# Antibody variants against a quercetin dioxygenase-like cupin

The target is a quercetin dioxygenase-like cupin family protein from Actinomycetes: MDKKSLTAVARQQLKLAATATSGRSSQTLYGGHTHSLRQTVIALTAGQSLAEHENPGEATLQVLTGTLTVISGVNEWKGSPGDLLVVPAARHSVKAIDDVVFLLTVAK

The starting antibody Fv, numbered sequentially along each chain, is: VH: QVQLVQSGAEVKKPGSSVKVSCKASGGTLSGYYVHWVRQAPGQGLEWMGEIDTPLEVVDYNQRFKGRVTITADESTSTAYMELSSLRSEDTAVYYCARDADPDLGGVMGIWGQGTLVTVSS VL: DIVMTQTPLSLSVTPGQPASISCRSSQSLLASNGKTYLHWYLQKPGQSPQLLIYEASNRYSGVPDRFSGSGSGTDFTLKISRVEAEDVGVYYCMQAVEYPFTFGQGTKLEIK

A model of the two together, with the target as the first chain:
């Protein structure tokens, strides 16, 4: 049985994002090509974003630390630590308001 | 038929960075995983990481932790790999590869021509 | 990391004769979904790698039927029933069951 601390992973990924050229870092905690479920911790430094994209299946986004905005067309949702978003199927982007870490869960 | 066309060879000094591009022609990267694999002279293949283009989620080989950044631009059907803090041991041919089929994740069916990166003082 | 071990590392074969390459993994490549994440690639001299066999035994499109893959769990074999001159190069097995994906050391096939 594997156990991971989301708090520890979040701190680690934010440090990695701070030194990365893209201002981003991620770590898949569960999933890969052999599983339907994927859970990935993603860190973005303030002002960084994930470009507009579609999800390959159902997805949720849980904010672990910091704040972000999810944008889909004219719709906008802001997230703070502890918030959970059911991610829209339509194309969307994610922008860090400040240094943010979130857990993305996808069921393919 | 889909082709992956990579940017040209580069000569770099230790401590610098390199960014290699990989453009899909006659097809798309959308919905496929794109991998980066390198091969040092006379050596075998080493997987560096992959990007899930719809989600922009990247999974890296820990061996390159903190030095490799993989990105993609869906609008131009181009993937990128950037390697920083270059060392002489990073001299290699860098390949991009796309999954053969959206349902065959991790099955690298389409390969770029490779990009030689030479790191020397 | 899953270690992939190929034997032999070098193979010299008379044209028309069979060849067999072994690949052993440090842990099972059988996933819970019933699939075996073991793939074979060929790198011909001066070329990019090309996919030969996926999921242990499936020939990729355009691969001649003289190539076959077999095995399960931790032990896998690539066979060439009748080696031809165009088959020269380095053969790699690769696992894609868990990160990081890893390759065997490669098996160089030469014509005698």

Every structure and effect described here comes from computational prediction, and none has been measured.

## The light-chain loops and the acidic residues of CDR-H2

The first trial combines heavy-chain P54T with light-chain Y99W and is predicted to boost binding. In CDR-H2, Pro54 only grazes target His53 and Glu54, whereas threonine rests against His53. In CDR-L3, Tyr99 lies on target Gly32, and the broader tryptophan also covers Thr28 and Gly31, plausibly because glycines leave the backbone open to a flat ring. The contributions are not separated here, and both replacements enter the working design.

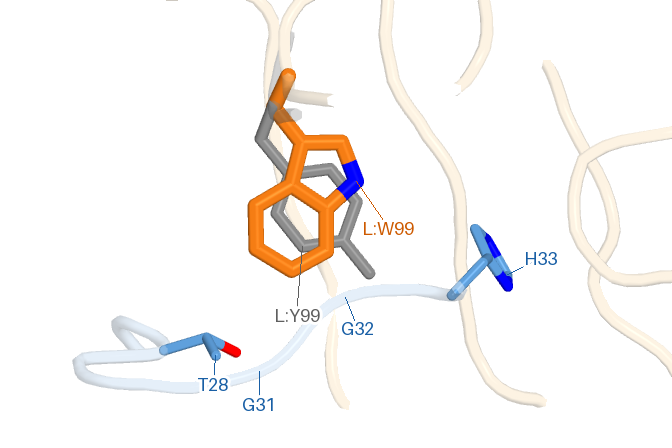
Light-chain Y99W is shown with the old side chain gray, the new one orange, and target Thr28, Gly31, Gly32 and His33 blue. Each close-up shows one of several predicted models, with close polar atoms joined by dashes; the text counts only contacts that most of the models share.

Heavy-chain D52Y with light-chain N33H comes out behind in the prediction. Heavy-chain Asp52 forms a salt bridge with target Arg38, which tyrosine exchanges for packing against Pro56. The new CDR-L1 histidine meets target Thr34 and hydrogen-bonds to its backbone, where asparagine made only faint contact. The lost charge pair may outweigh these gains, although the histidine could carry its own cost.

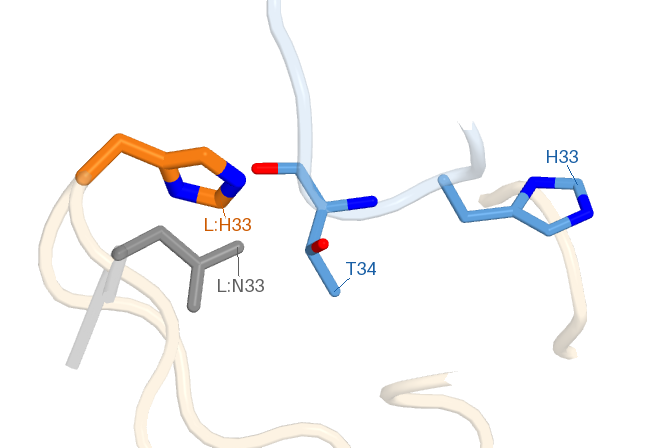
Light-chain N33H is shown beside target His33 and Thr34.

Heavy-chain E56Y with light-chain W99E is disfavored by the calculation. Tyrosine gives up the salt bridge between heavy-chain Glu56 and target Arg24. Glutamate at light-chain position 99 uncovers target Thr28, Gly31 and Gly32 and scarcely reaches His33, against which light-chain Tyr37 also stops packing. Either replacement could explain the decline, and neither is kept.

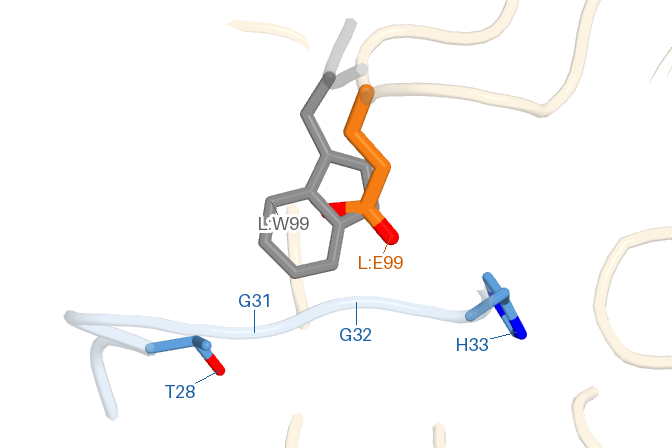
Light-chain W99E appears with target Thr28, Gly31, Gly32 and His33.

## Heavy-chain position 55 and the target's strands

Heavy-chain L55Q with light-chain A31L is predicted to diminish binding sharply. In the working design, heavy-chain Leu55 touches Leu104 on a target strand, and light-chain Ala31 sits against target Thr34. The variant cannot be placed reliably on the target, so its contacts are unknown. A polar amide on a hydrophobic surface and crowding beside Thr34 are both possible causes.

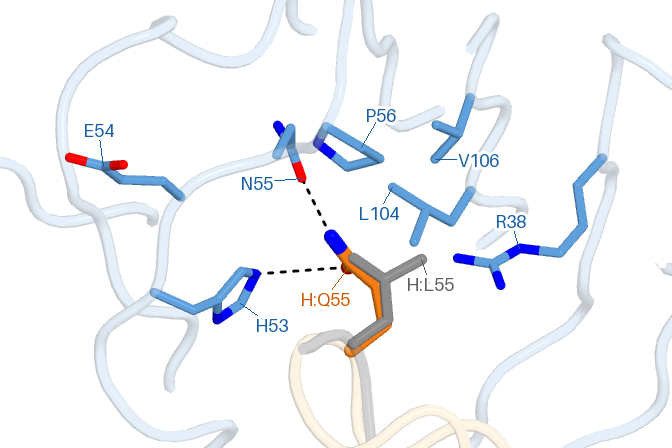
Heavy-chain L55Q is shown among target residues including His53, Pro56, Leu104 and Val106.

Heavy-chain L55Y and E56G together leave predicted binding about the same. Tyrosine keeps the contact with target Leu104, adds His53 and Val106, and hydrogen-bonds to target Asn55, while heavy-chain Thr54 gains a backbone hydrogen bond with His53. Glycine, however, removes the salt bridge to target Arg24. A gain and a loss may be cancelling, and the working design stays as it is.

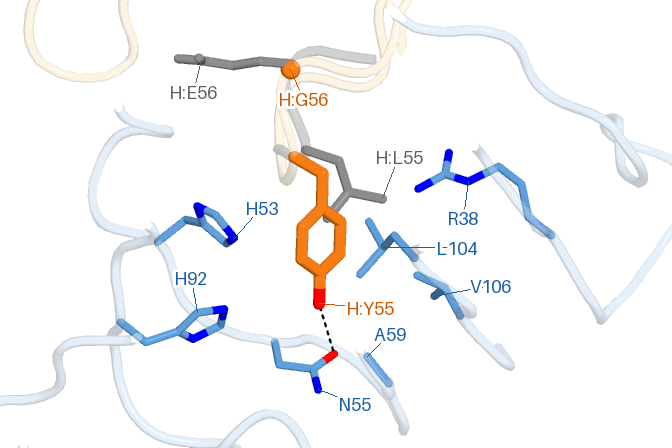
Heavy-chain L55Y and E56G are shown with target residues including His53, Asn55, Leu104 and Val106.

## Around the target loop from Gly31 to Thr34

Light-chain V97F, tried alone, comes out ahead in the prediction. Valine in this CDR-L3 position hardly reaches target Thr34, but the longer phenylalanine settles against it. The benefit probably comes from the ring covering more of the threonine's surface. Phe97 joins the working design.

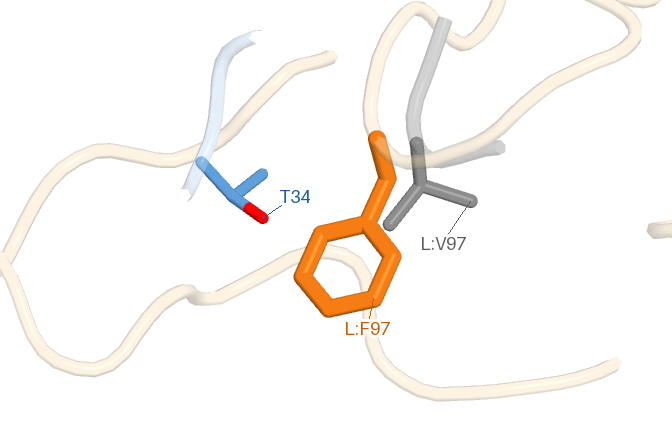
Light-chain V97F is shown next to target Thr34.

The calculation disfavors heavy-chain D52Q combined with heavy-chain G106S. In CDR-H3, serine turns a marginal contact with target His33 into packing and a backbone hydrogen bond, and heavy-chain Leu55 gains contact with target Pro56. Neutral Gln52, though, loses the salt bridge to target Arg38 and merely brushes Pro56. Both variants lacking Asp52 fall behind despite new contacts, which suggests that its charge matters.

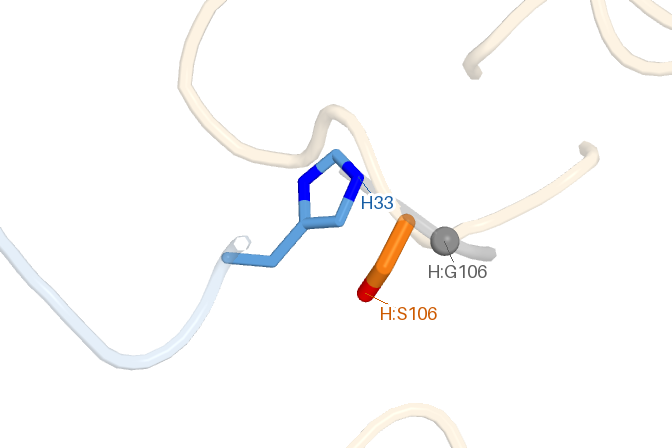
Heavy-chain G106S is shown beside target His33.

Light-chain W99Y with light-chain F101Y is predicted to diminish binding. Tyr101 preserves the phenylalanine's packing against target His33 and adds a hydrogen bond to it, and heavy-chain Val57 picks up target Ile42. Tyr99 retains target Gly32 but releases Thr28 and Gly31. This fits a preference for tryptophan at position 99, though a penalty for the added hydroxyl at 101 cannot be excluded.

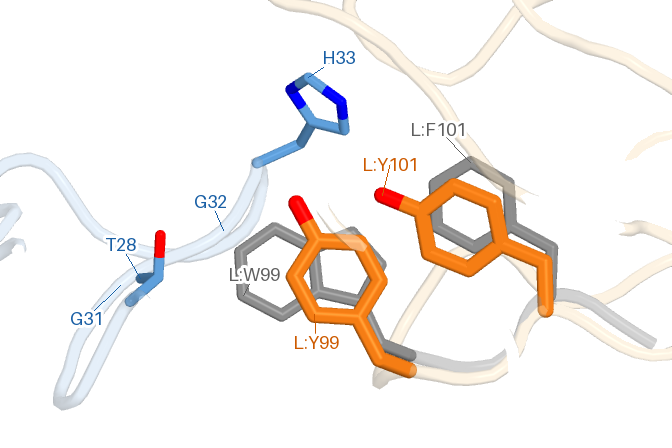
Light-chain W99Y and F101Y appear with target Thr28, Gly31, Gly32 and His33.

The single replacement light-chain N33F comes out far behind in the prediction. Asparagine only skims target His33 and Thr34, and phenylalanine makes no consistent contact, so the contacts do not explain a drop this large. A small polar residue may help CDR-L1 hold its shape, which would also fit the earlier result with histidine.

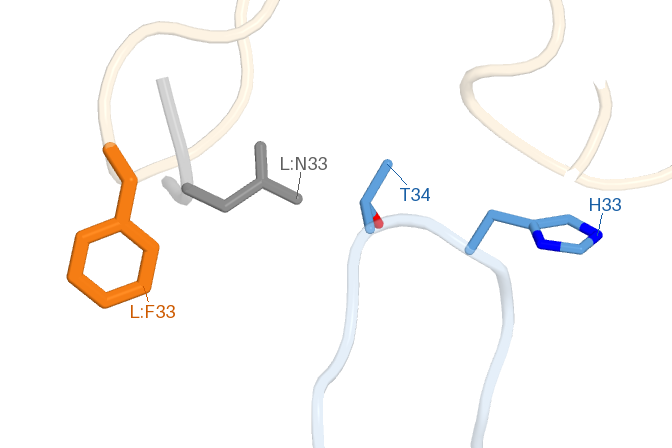
Light-chain N33F is shown near target His33 and Thr34.

Light-chain A96L makes essentially no difference to predicted binding. Leucine packs against target His33, which alanine only just reaches, and heavy-chain Gly105 gains a backbone hydrogen bond with the same histidine. Added contact does not always bring an advantage, and the replacement is not carried forward.

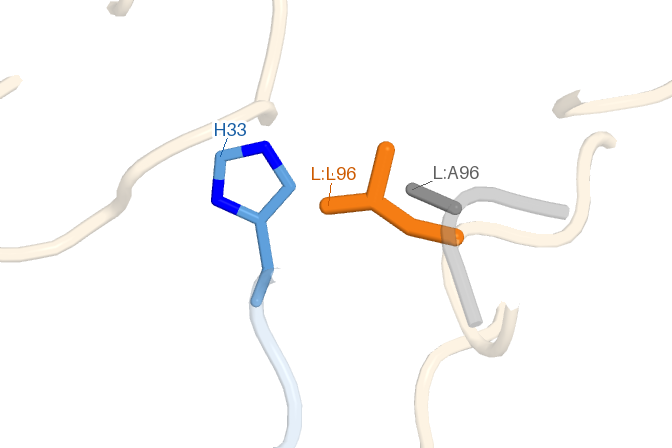
Light-chain A96L is shown with target His33.

## The heavy-chain loops and the light-chain contacts

Heavy-chain L55Y paired with light-chain A96S is favored by the calculation. In the current model of the working design, Leu55 makes only loose contacts. Tyrosine lies against target His53, Pro56, Leu104 and Val106 and hydrogen-bonds to target Asn55. Heavy-chain Thr54 gains a backbone hydrogen bond with His53 and contact with Pro56, and heavy-chain Tyr33 gains a hydrogen bond to target Lys108.

Light-chain Ser96, like alanine, stays at the margin of target His33. The tyrosine, this time with heavy-chain Glu56 intact, is therefore the likelier source of the gain, although it is not tested alone. Both replacements are retained.

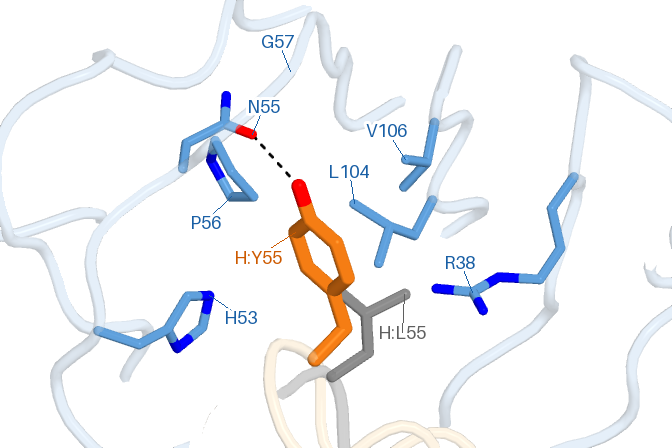
Heavy-chain L55Y is shown among target residues including His53, Asn55, Pro56, Leu104 and Val106.

Heavy-chain Y33Q with light-chain F97L is predicted to diminish binding greatly. Glutamine in CDR-H1 still touches target His33, but the tyrosine's hydrogen bonds to target Arg38 and Lys108 disappear. Leucine maintains the contact with target Thr34. The visible losses point to Tyr33, whose rigid ring may hold its hydroxyl within reach of the basic side chains, though the smaller residue at 97 may also contribute.

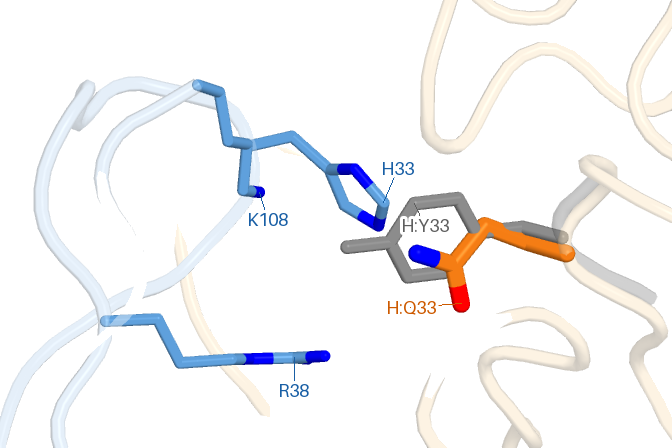
Heavy-chain Y33Q appears with target His33, Arg38 and Lys108.

Heavy-chain E56G with light-chain A31G comes out behind in the prediction. Neither glycine holds a steady contact, so the salt bridge to target Arg24 and the alanine methyl's packing on target Thr34 are both lost. Added loop flexibility could compound these losses. The working design keeps Glu56 and Ala31.

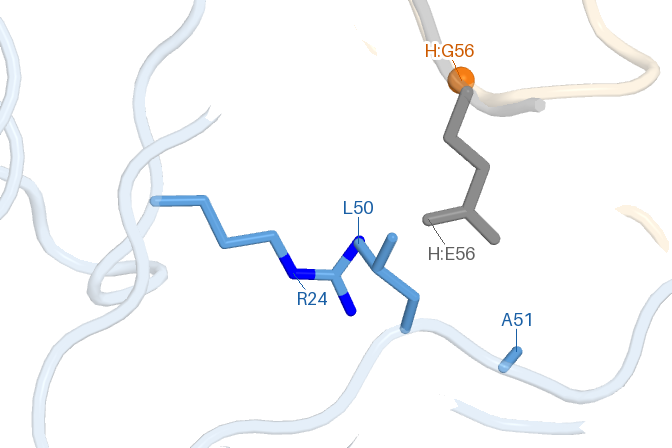
Heavy-chain E56G is shown with target Arg24, Leu50 and Ala51.

Heavy-chain Y55W together with heavy-chain G105T is predicted to boost binding. Tryptophan gives up the tyrosine's hydrogen bond to target Asn55 and its contact with Pro56, but keeps His53, Leu104 and Val106 and extends to Ala59, Val87 and His92. The larger ring seems to fill this mostly hydrophobic pocket more completely. In CDR-H3, threonine packs against and hydrogen-bonds to target His33, which glycine scarcely touched. Either replacement may supply the gain, and both are kept.

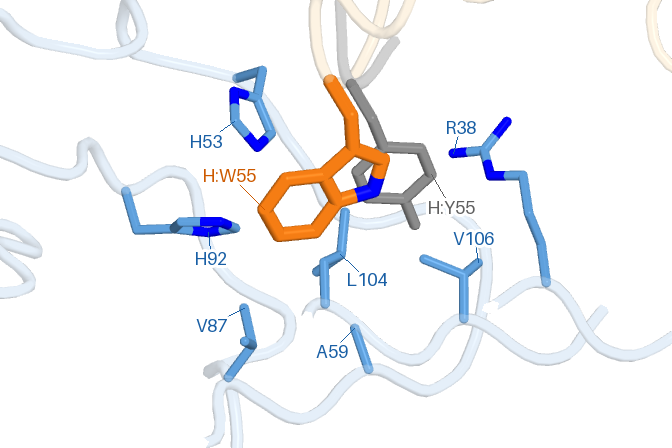
Heavy-chain Y55W is shown among target residues including His53, Ala59, Val87, His92, Leu104 and Val106.

## The interface as a whole

The best design of the series carries heavy-chain P54T, L55W and G105T with light-chain A96S, V97F and Y99W. It comes out far ahead of the starting antibody in the prediction, and its interface is modelled with confidence.

Its sequence is: VH: QVQLVQSGAEVKKPGSSVKVSCKASGGTLSGYYVHWVRQAPGQGLEWMGEIDTTWEVVDYNQRFKGRVTITADESTSTAYMELSSLRSEDTAVYYCARDADPDLTGVMGIWGQGTLVTVSS VL: DIVMTQTPLSLSVTPGQPASISCRSSQSLLASNGKTYLHWYLQKPGQSPQLLIYEASNRYSGVPDRFSGSGSGTDFTLKISRVEAEDVGVYYCMQSFEWPFTFGQGTKLEIK

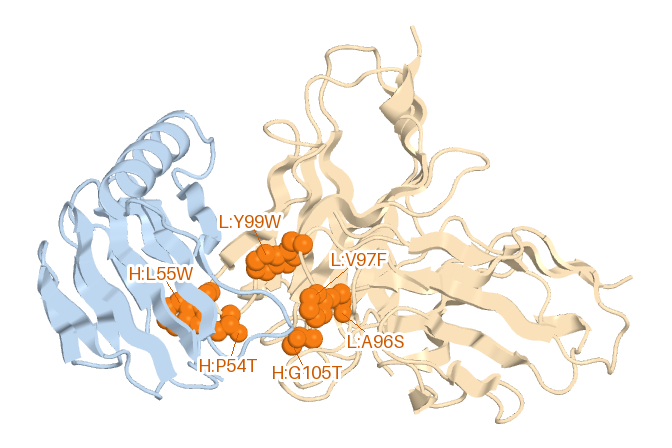
The whole final complex is shown with the target pale blue, the binder pale orange, and side chains that differ from the start as orange spheres.

The predictions favor a binder that engages two parts of this target. At the pocket lined by target His53, Leu104 and Val106, they favor a large aromatic residue at heavy-chain position 55, with tryptophan in the best design and Thr54 beside it. Nearby, heavy-chain Asp52 and Glu56 supply negative charges for target Arg38 and Arg24, and heavy-chain Tyr33 offers Arg38 a hydroxyl.

At the target loop from Gly31 to Thr34, they favor broad rings, with light-chain Trp99 over the glycines and Phe97 against Thr34. Target His33 is surrounded by aromatic and hydrogen-bonding side chains: heavy-chain Tyr33, Glu50 and Thr105, and light-chain Tyr37 and Phe101. Glu50 and Tyr37 are never varied, so their roles rest on the modelled structure alone.

The calculations argue against neutralizing heavy-chain Asp52 or Glu56, placing glutamine at heavy-chain position 33 or 55, shrinking light-chain Trp99, or exchanging light-chain Ala31 for leucine or glycine, although all of this evidence comes from paired replacements. The most direct warning is against a bulky ring in place of light-chain Asn33, where a residue with very little target contact still matters greatly to predicted binding.